Scientist: The target is a MarR family winged helix-turn-helix transcriptional regulator from Alphaproteobacteria, possibly just one domain of it: MVPEKQKNPTDLPQNAEDMICFAIYTAGHALNRMYNPLLRKLGLTYPQYITMTMLWQSGEITVGALAERLKLETNTLTPLLKRLEISGHIERRKSNDDARQVYVSVTRKGKEIQKYSSDITRCIIDATGYDVPVLEALVASISQLRDQVTESAEKLRSEG

The starting design is an 86-residue minibinder: SEEFEELLAELAEEFDMTPEELEAFLEDYAGNPMFLVFFFEDHIDAEGPSPEEARELGQRFYDLIKLFYEQNGLEFNPDDFAFLIQ

Folding the sequences together gives this model.
Amino acid sequence: MVPEKQKNPTDLPQNAEDMICFAIYTAGHALNRMYNPLLRKLGLTYPQYITMTMLWQSGEITVGALAERLKLETNTLTPLLKRLEISGHIERRKSNDDARQVYVSVTRKGKEIQKYSSDITRCIIDATGYDVPVLEALVASISQLRDQVTESAEKLRSEG
Amino acid sequence: SEEFEELLAELAEEFDMTPEELEAFLEDYAGNPMFLVFFFEDHIDAEGPSPEEARELGQRFYDLIKLFYEQNGLEFNPDDFAFLIQ
Repeated sequence: MVPEKQKNPTDLPQNAEDMICFAIYTAGHALNRMYNPLLRKLGLTYPQYITMTMLWQSGEITVGALAERLKLETNTLTPLLKRLEISGHIERRKSNDDARQVYVSVTRKGKEIQKYSSDITRCIIDATGYDVPVLEALVASISQLRDQVTESAEKLRSEG
Repeated sequence: SEEFEELLAELAEEFDMTPEELEAFLEDYAGNPMFLVFFFEDHIDAEGPSPEEARELGQRFYDLIKLFYEQNGLEFNPDDFAFLIQ
């Protein structure tokens, strides 16, 4: 097995503009700025919108499973769900078998906004200037980066 | 708490929101700290305050978020919000 070369800081990008962390941060900010006005027309914040997209696909799902898909802690998801329920987009019900388990489903009102999702997706894709296959490859690469960095950070905490 | 309500009212006025709207905003974004930082950066860019004014405002927003997390039983990680107070 060949040891991984220890990189010298002077051999790596020194300019923040060339660093992967800065690239991801600034691209995320730019995308957020694109989403916000589109979603404001629907009366939704970005986290609300992403939650709805997951629910449109899954149908009825537990809060725990939804949190896992959203990469959120359950306690940060709960206030967001309460607000979606108050606005009439979702409903929550307790499991008949386990009162700690709560199910979430989309209401008729929540389904009515799904028709705008393809317009939003098209608008975002057009803004990137990429073909769909290129975007799919980019999503896969970024997702792999997230998973690897997450695993590495967990190893550092457990070894400290 | 009284400290939270005072900060909430001050920052709500700064951001041109009602206190209820700002608190709802925090609830929606509690799971996505980076977007709270983006929101603040966009506000500073639009308003153009002096660097010192921006730092003071950033400290108040940082404090508001910290109090919000604490009173809602959420784990507050200072590293998520370091950009607000630099």

How does it sit?

Colleague: Its second helix lies against the target's Thr45, Pro47, Gln48, Pro79 and Arg83. Its third runs along the target helix bearing Tyr25, His29 and Arg33, and a binder loop reaches target Asn75 and Thr76. Every structure and outcome here is computed, with nothing measured in a lab.

Scientist: The opening round changes the binder's glutamate 27 to isoleucine, valine 37 to tyrosine and aspartate 45 to glutamate. Glu27 rests on target Pro79 and Arg83, Val37 grazes target Tyr25, and Asp45 forms a salt bridge with target Arg33. What happens?

Colleague: Predicted affinity increases, making this the current lead. Ile27 and Glu45 keep the same partners, Tyr37 packs and hydrogen-bonds with target Tyr25, and binder Asp28 gains contact with target Arg83. Isoleucine may suit proline's nonpolar ring, but the three replacements share the credit.

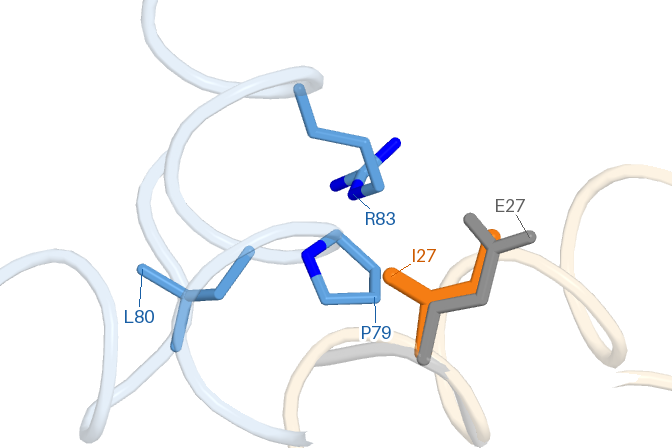
Glutamate 27 to isoleucine near target Pro79 and Arg83, with the old side chain gray, the new one orange and target residues blue. In every panel, a dashed line is a polar contact in that particular model; only those that persist from model to model count as bonds in the text.

Scientist: What about isoleucine 27 to tyrosine, alanine 30 to phenylalanine and methionine 34 to lysine? Ile27 covers target Pro79 and Arg83, Ala30 brushes target Thr76, and Met34 meets target Tyr25.

Colleague: The design ranks far lower, and the model cannot place it reliably. Two new rings may crowd the interface, or lysine's charge may suit a packing position poorly.

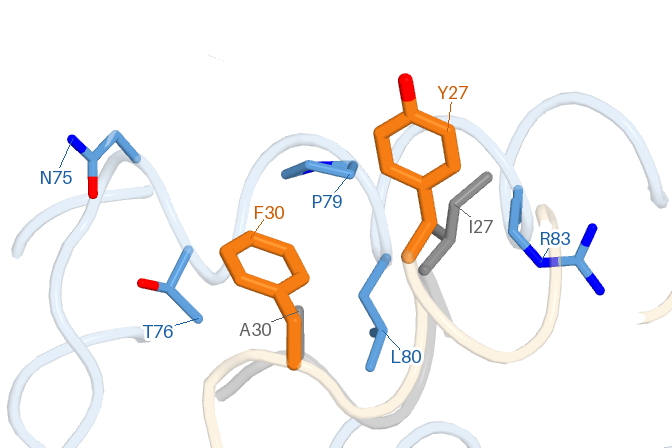
Isoleucine 27 to tyrosine and alanine 30 to phenylalanine, near target Thr76, Pro79 and Arg83.

Scientist: Try glutamate 45 to phenylalanine and leucine 74 to glutamate. The former pairs with target Arg33, and the latter lies on target Asn75 and Thr76.

Colleague: The modelled interaction gets weaker. Phe45 finds no lasting partner, and Glu74 only skims those two residues. Losing a charge pair and a nonpolar contact probably explains it.

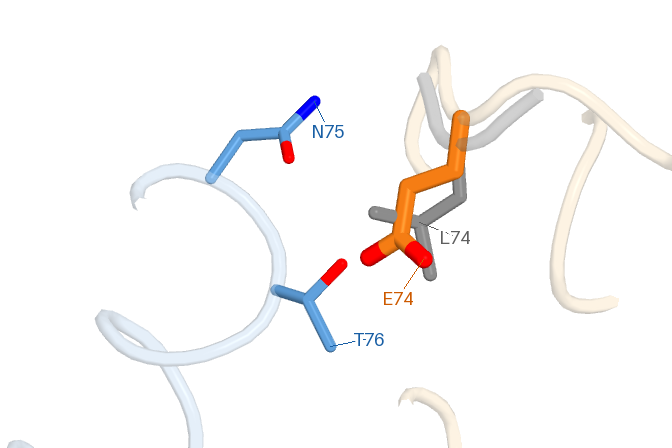
Leucine 74 to glutamate beside target Asn75 and Thr76.

Scientist: Next come tyrosine 29 to glutamine, alanine 30 to valine and glutamate 45 to proline. Tyr29 packs against target Thr45 and Pro47 and hydrogen-bonds to target Tyr46's backbone. Ala30 is near target Thr76, and Glu45 bridges to target Arg33.

Colleague: Predicted affinity decreases sharply, with no dependable pose. Removing the aromatic ring could be responsible, as could proline, which tends to break helices.

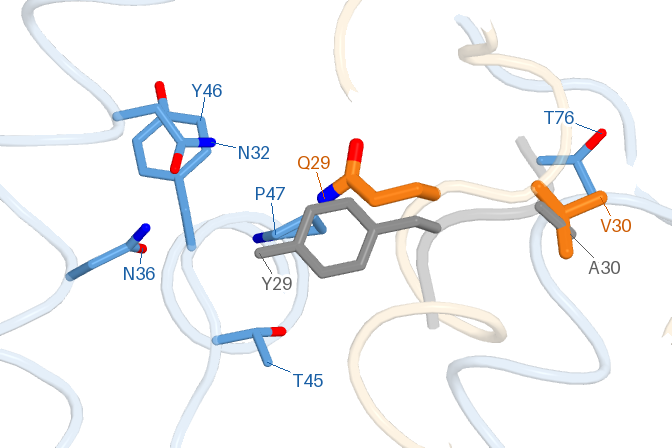
Tyrosine 29 to glutamine and alanine 30 to valine, near target Thr45, Tyr46, Pro47 and Thr76.

Scientist: And alanine 24 to arginine with tyrosine 29 to alanine? Ala24 touches target Arg83, while Tyr29 spans target Thr45 to Pro47.

Colleague: By the model, it is much less likely to bind, and its placement is uncertain. Arginine may repel the target's arginine, and alanine cannot fill a tyrosine's space.

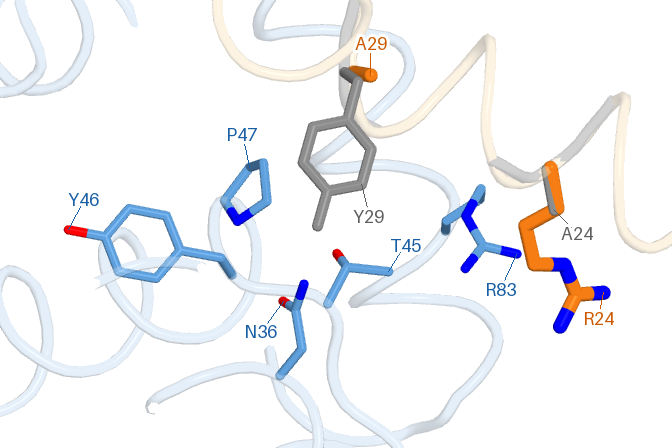
Tyrosine 29 to alanine and alanine 24 to arginine, overlaid on the earlier pose near target Pro47 and Arg83.

Scientist: Suppose we take alanine 24 to aspartate, at that same Arg83 contact, and glycine 31 to histidine. Gly31 is a loop residue grazing target Leu72 and Thr76.

Colleague: It ranks far lower, without a trustworthy pose. Aspartate should complement arginine, so I suspect the loop needs glycine's small size or flexibility.

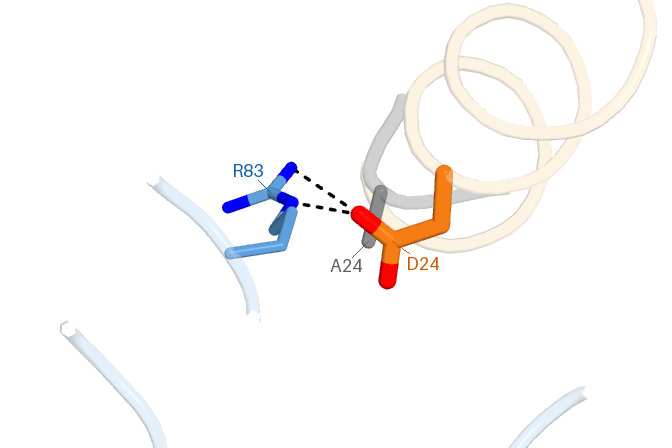
Alanine 24 to aspartate beside target Arg83.

Scientist: How about aspartate 28 to glutamate and tyrosine 29 to leucine? Asp28 hydrogen-bonds to target Thr45, touches Gln48 and pairs with Arg83. Tyr29 sits on target Thr45 and Pro47.

Colleague: The modelled interaction gets much weaker, and no clear arrangement emerges. Charge and hydrophobicity are broadly preserved, which suggests that exact reach or shape matters at one or both positions.

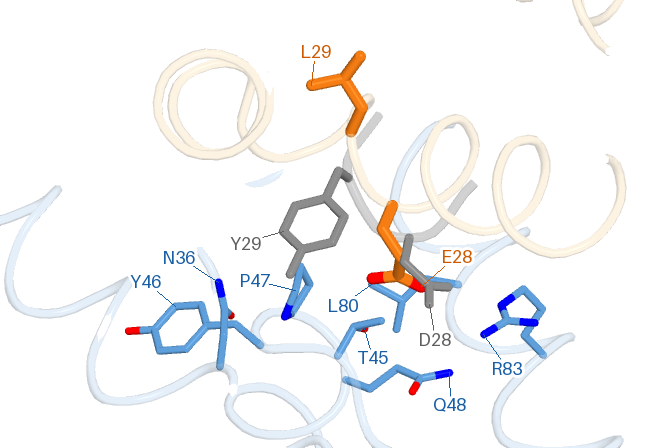
Aspartate 28 to glutamate and tyrosine 29 to leucine, overlaid on the earlier pose near target Thr45, Pro47 and Arg83.

Scientist: Now alanine 30 to leucine and aspartate 42 to tyrosine. Ala30 just reaches target Thr76, while Asp42 hydrogen-bonds to target His29 and pairs with Arg33.

Colleague: Predicted affinity decreases steeply, leaving the pose unresolved. Tyrosine cannot supply the charge pair, and either larger side chain might crowd the surface.

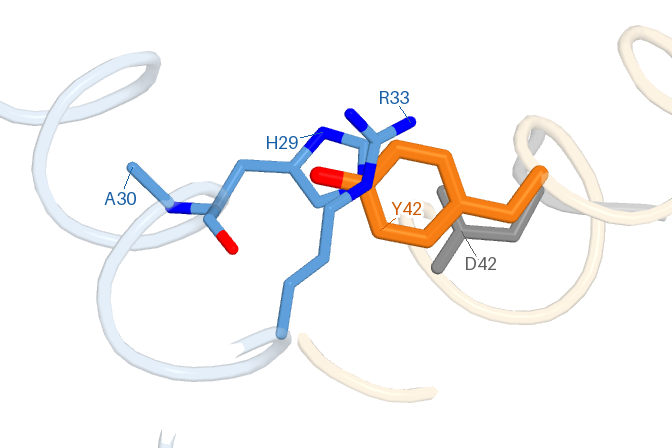
Aspartate 42 to tyrosine, overlaid on the earlier pose near target His29 and Arg33.

Scientist: What of aspartate 28 to serine and tyrosine 37 to arginine? Asp28 links target Thr45, Gln48 and Arg83, and Tyr37 hydrogen-bonds to target Tyr25.

Colleague: That ranks far lower. Ser28 still hydrogen-bonds to target Thr45 and touches Pro47, but the salt bridge is gone. Arg37 packs on target Tyr25 without a hydrogen bond, and binder Leu74 leaves target Thr76. The missing polar links are a plausible cause.

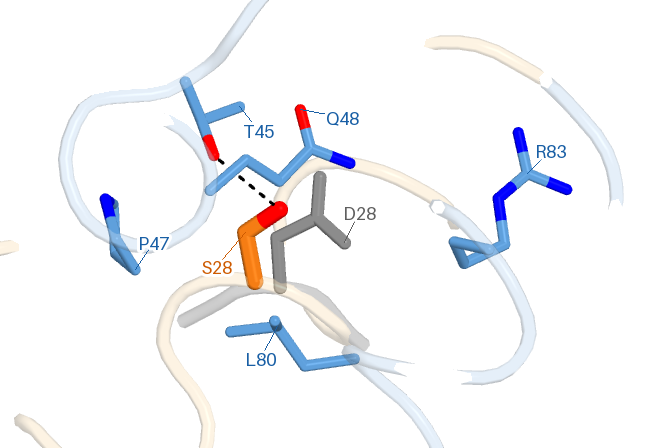
Aspartate 28 to serine among target Thr45, Pro47, Gln48 and Arg83.

Scientist: Consider asparagine 32 to phenylalanine and phenylalanine 38 to tryptophan. The binder's loop residue Asn32 hardly reaches target Pro47 and Leu72. Phe38 lies across target Tyr25, Gly28, His29 and Asn32.

Colleague: The modelled interaction gets stronger, and this becomes the current lead. Phe32 packs against target Pro47 and Leu72, and Trp38 covers the same four residues as before. Both probably bury more surface, with the target's glycine leaving room for a broad ring. That apparently outweighs binder Phe35 losing target Asn32 and binder Leu74 losing target Thr76.

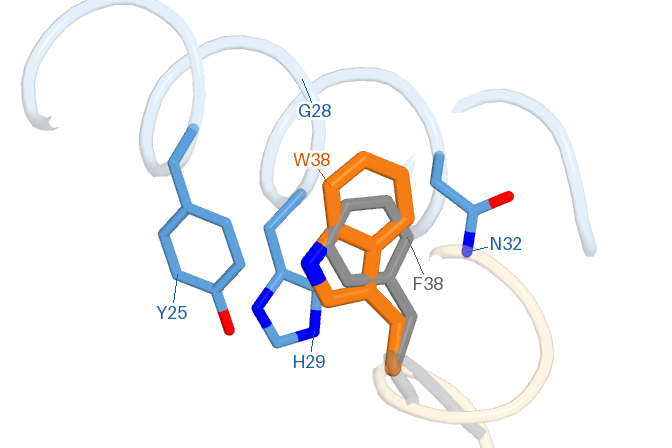
Phenylalanine 38 to tryptophan against target Tyr25, Gly28, His29 and Asn32.

Scientist: Then phenylalanine 25 to isoleucine and phenylalanine 40 to valine? Neither binder residue touches the target consistently.

Colleague: Predicted affinity increases, so both carry forward into the current lead. Ile25 only brushes target Thr45, and Val40 stays off the interface. Elsewhere, binder Asp28, Ala30 and Phe35 gain packing on target Pro47, Thr76 and Ile50, respectively. Binder Tyr29 and Glu41 lose hydrogen bonds, and Tyr37 stops packing on target Tyr25. The helices may settle differently, but the contacts don't clearly explain the gain.

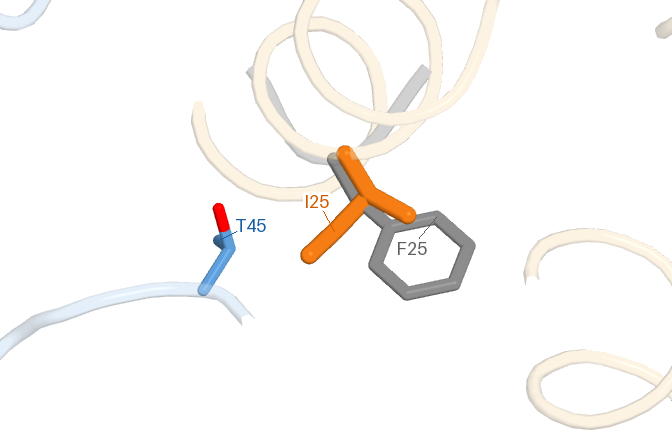
Phenylalanine 25 to isoleucine near target Thr45.

Scientist: Take aspartate 42 to lysine and glutamate 45 to aspartate. Both acids pair with target Arg33, and Asp42 also hydrogen-bonds to target His29.

Colleague: The model finds it far less likely to bind. Neither new residue holds a contact, and binder Ala30 and Phe35 lose target Thr76 and Ile50. Asp45 reaches that arginine in the starting design, so the charge reversal at 42 is the likelier culprit.

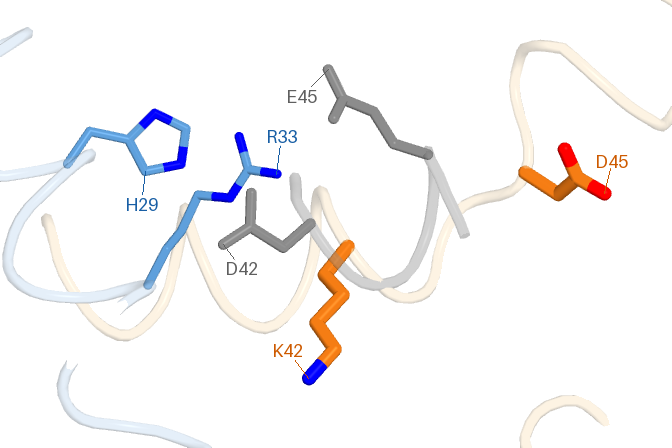
Aspartate 42 to lysine and glutamate 45 to aspartate, near target His29 and Arg33.

Scientist: Here is alanine 24 to aspartate again, with aspartate 63 to glutamate and phenylalanine 83 to proline. Of these binder residues, only Ala24 has a steady partner, target Arg83.

Colleague: The ranking is essentially unchanged, and the current lead stays. Asp24 adds a salt bridge to that arginine, while the other two remain out of contact. An exposed charge pair may barely repay the water it displaces. This also points toward His31 as the earlier problem, though the surrounding sequence now differs.

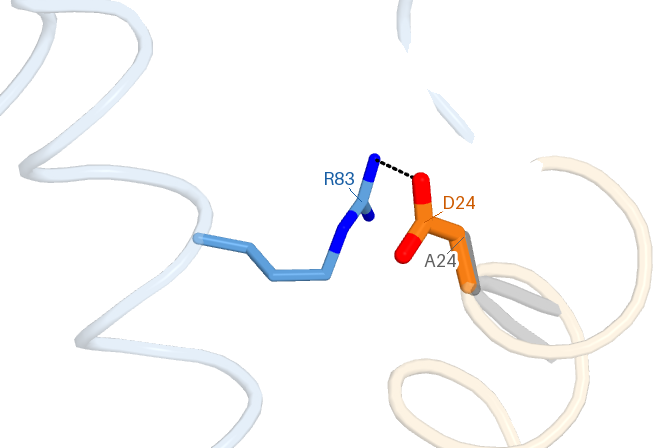
Alanine 24 to aspartate next to target Arg83.

Scientist: What about aspartate 28 to tryptophan, phenylalanine 32 to methionine and phenylalanine 35 to isoleucine? Asp28 bonds with target Thr45, Gln48 and Arg83. Phe32 covers target Pro47 and Leu72, and Phe35 covers target Tyr46 and Ile50.

Colleague: Predicted affinity decreases greatly, and the binder sits differently. Trp28 takes over target Tyr46, Pro47, Ile50 and Leu72, Met32 has no stable partner, and Ile35 moves to target Tyr25. Filling that nonpolar patch seemingly cannot make up for the lost polar anchor and two phenylalanines.

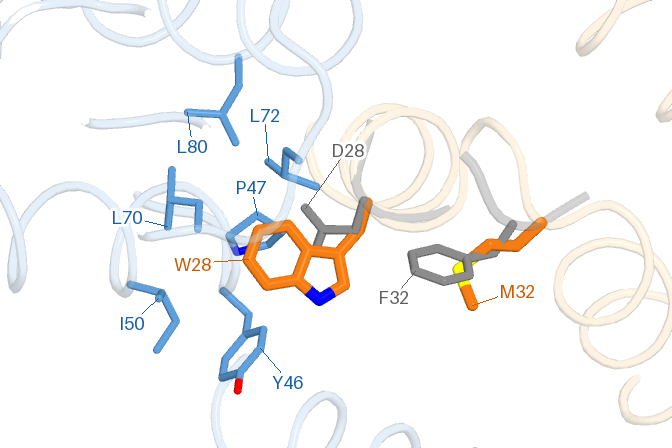
Aspartate 28 to tryptophan and phenylalanine 32 to methionine, with the old binder overlaid on the new pose near target Tyr46, Pro47, Ile50 and Leu72.

Scientist: And isoleucine 27 to glutamate with phenylalanine 35 to glutamate? Ile27 lies on target Pro79 and Arg83, and Phe35 on target Tyr46 and Ile50.

Colleague: It ranks lower. Glu27 keeps only the arginine and Glu35 only the tyrosine, while binder Asp28 loses target Pro47. Charged groups presumably make poor partners for proline and isoleucine.

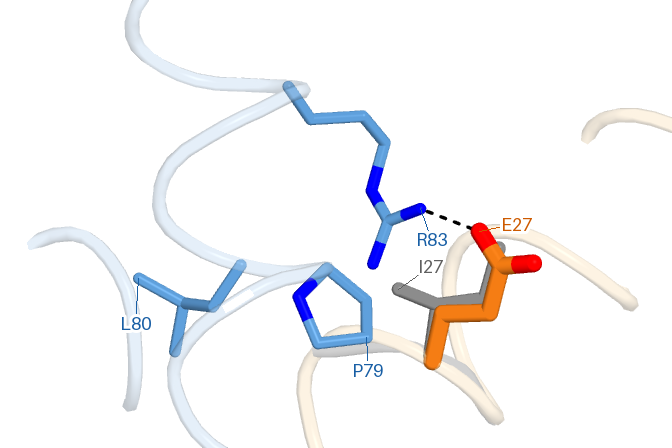
Isoleucine 27 to glutamate near target Pro79 and Arg83.

Scientist: Try alanine 30 to leucine and methionine 34 to leucine, where the old residues touch target Thr76 and Tyr25, respectively.

Colleague: The modelled interaction gets weaker. Both leucines keep those partners, so the contacts offer no explanation. Their branched shape may simply fit less well.

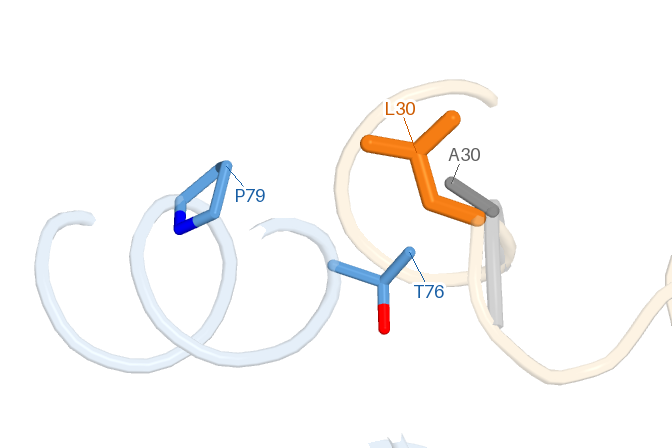
Alanine 30 to leucine beside target Thr76 and Pro79.

Scientist: How do phenylalanine 32 to histidine and glutamate 45 to leucine fare? Phe32 rests on target Pro47 and Leu72, and Glu45 pairs with target Arg33.

Colleague: The design is less likely to bind, by the model. His32 keeps both partners, Leu45 has none, and binder Asp28 loses target Pro47. The more polar ring and the missing salt bridge could each contribute.

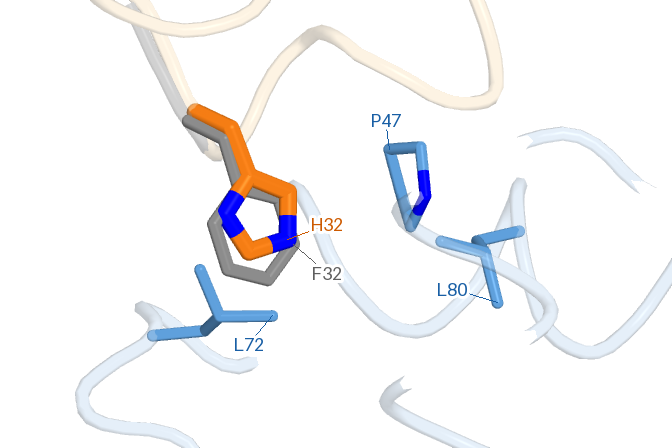
Phenylalanine 32 to histidine near target Pro47 and Leu72.

Scientist: And tyrosine 29 to glutamine with glutamate 41 to serine? Tyr29 packs against target Thr45 and Pro47, while Glu41 only skims target Tyr25 and His29.

Colleague: It ranks far lower, with no reliable pose. Glu41 makes so little contact that losing the tyrosine is the likelier cause. Every variant lacking Tyr29 behaves this way, though each carries other replacements too.

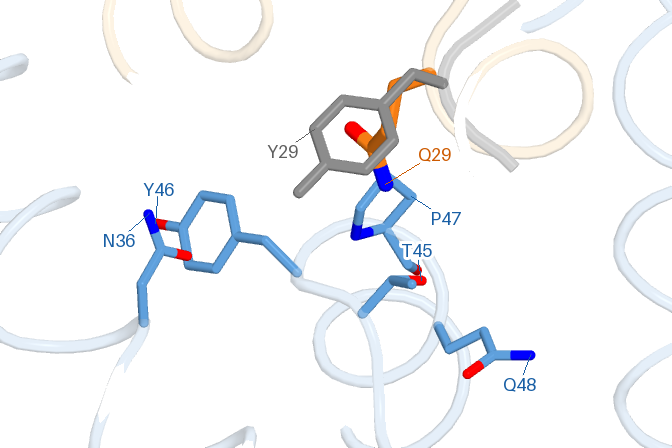
Tyrosine 29 to glutamine, overlaid on the earlier pose near target Thr45, Tyr46 and Pro47.

Scientist: Which design comes out best overall?

Colleague: The one carrying Ile25, Ile27, Phe32, Tyr37, Trp38, Val40 and Glu45. It ranks far higher than the start, with a confidently predicted interface: SEEFEELLAELAEEFDMTPEELEAILIDYAGFPMFLYWFVEDHIEAEGPSPEEARELGQRFYDLIKLFYEQNGLEFNPDDFAFLIQ

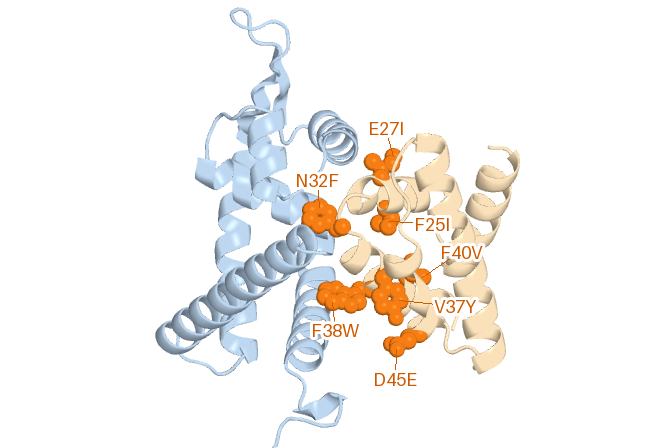
The whole final complex, with the target pale blue, the binder pale orange and side chains that differ from the start as orange spheres.

Scientist: So what does this target want from a binder?

Colleague: The predictions favor nonpolar packing flanked by acids, though individual roles are inferred from grouped replacements. Binder Tyr29, Phe32 and Phe35 supply rings for the patch around target Tyr46, Pro47, Ile50 and Leu72. Binder Trp38 lies over target Gly28, Met34 meets target Tyr25, and Ile27 covers target Pro79. On one flank, binder Asp28 engages target Thr45, Gln48 and Arg83. On the other, binder Asp42 and Glu45 pair with target Arg33.

The predictions also favor keeping binder positions 30 and 31 small and 74 nonpolar. They argue against removing Tyr29, giving up the acids, placing positive charges opposite the target's arginines, or putting charged side chains on its nonpolar surfaces.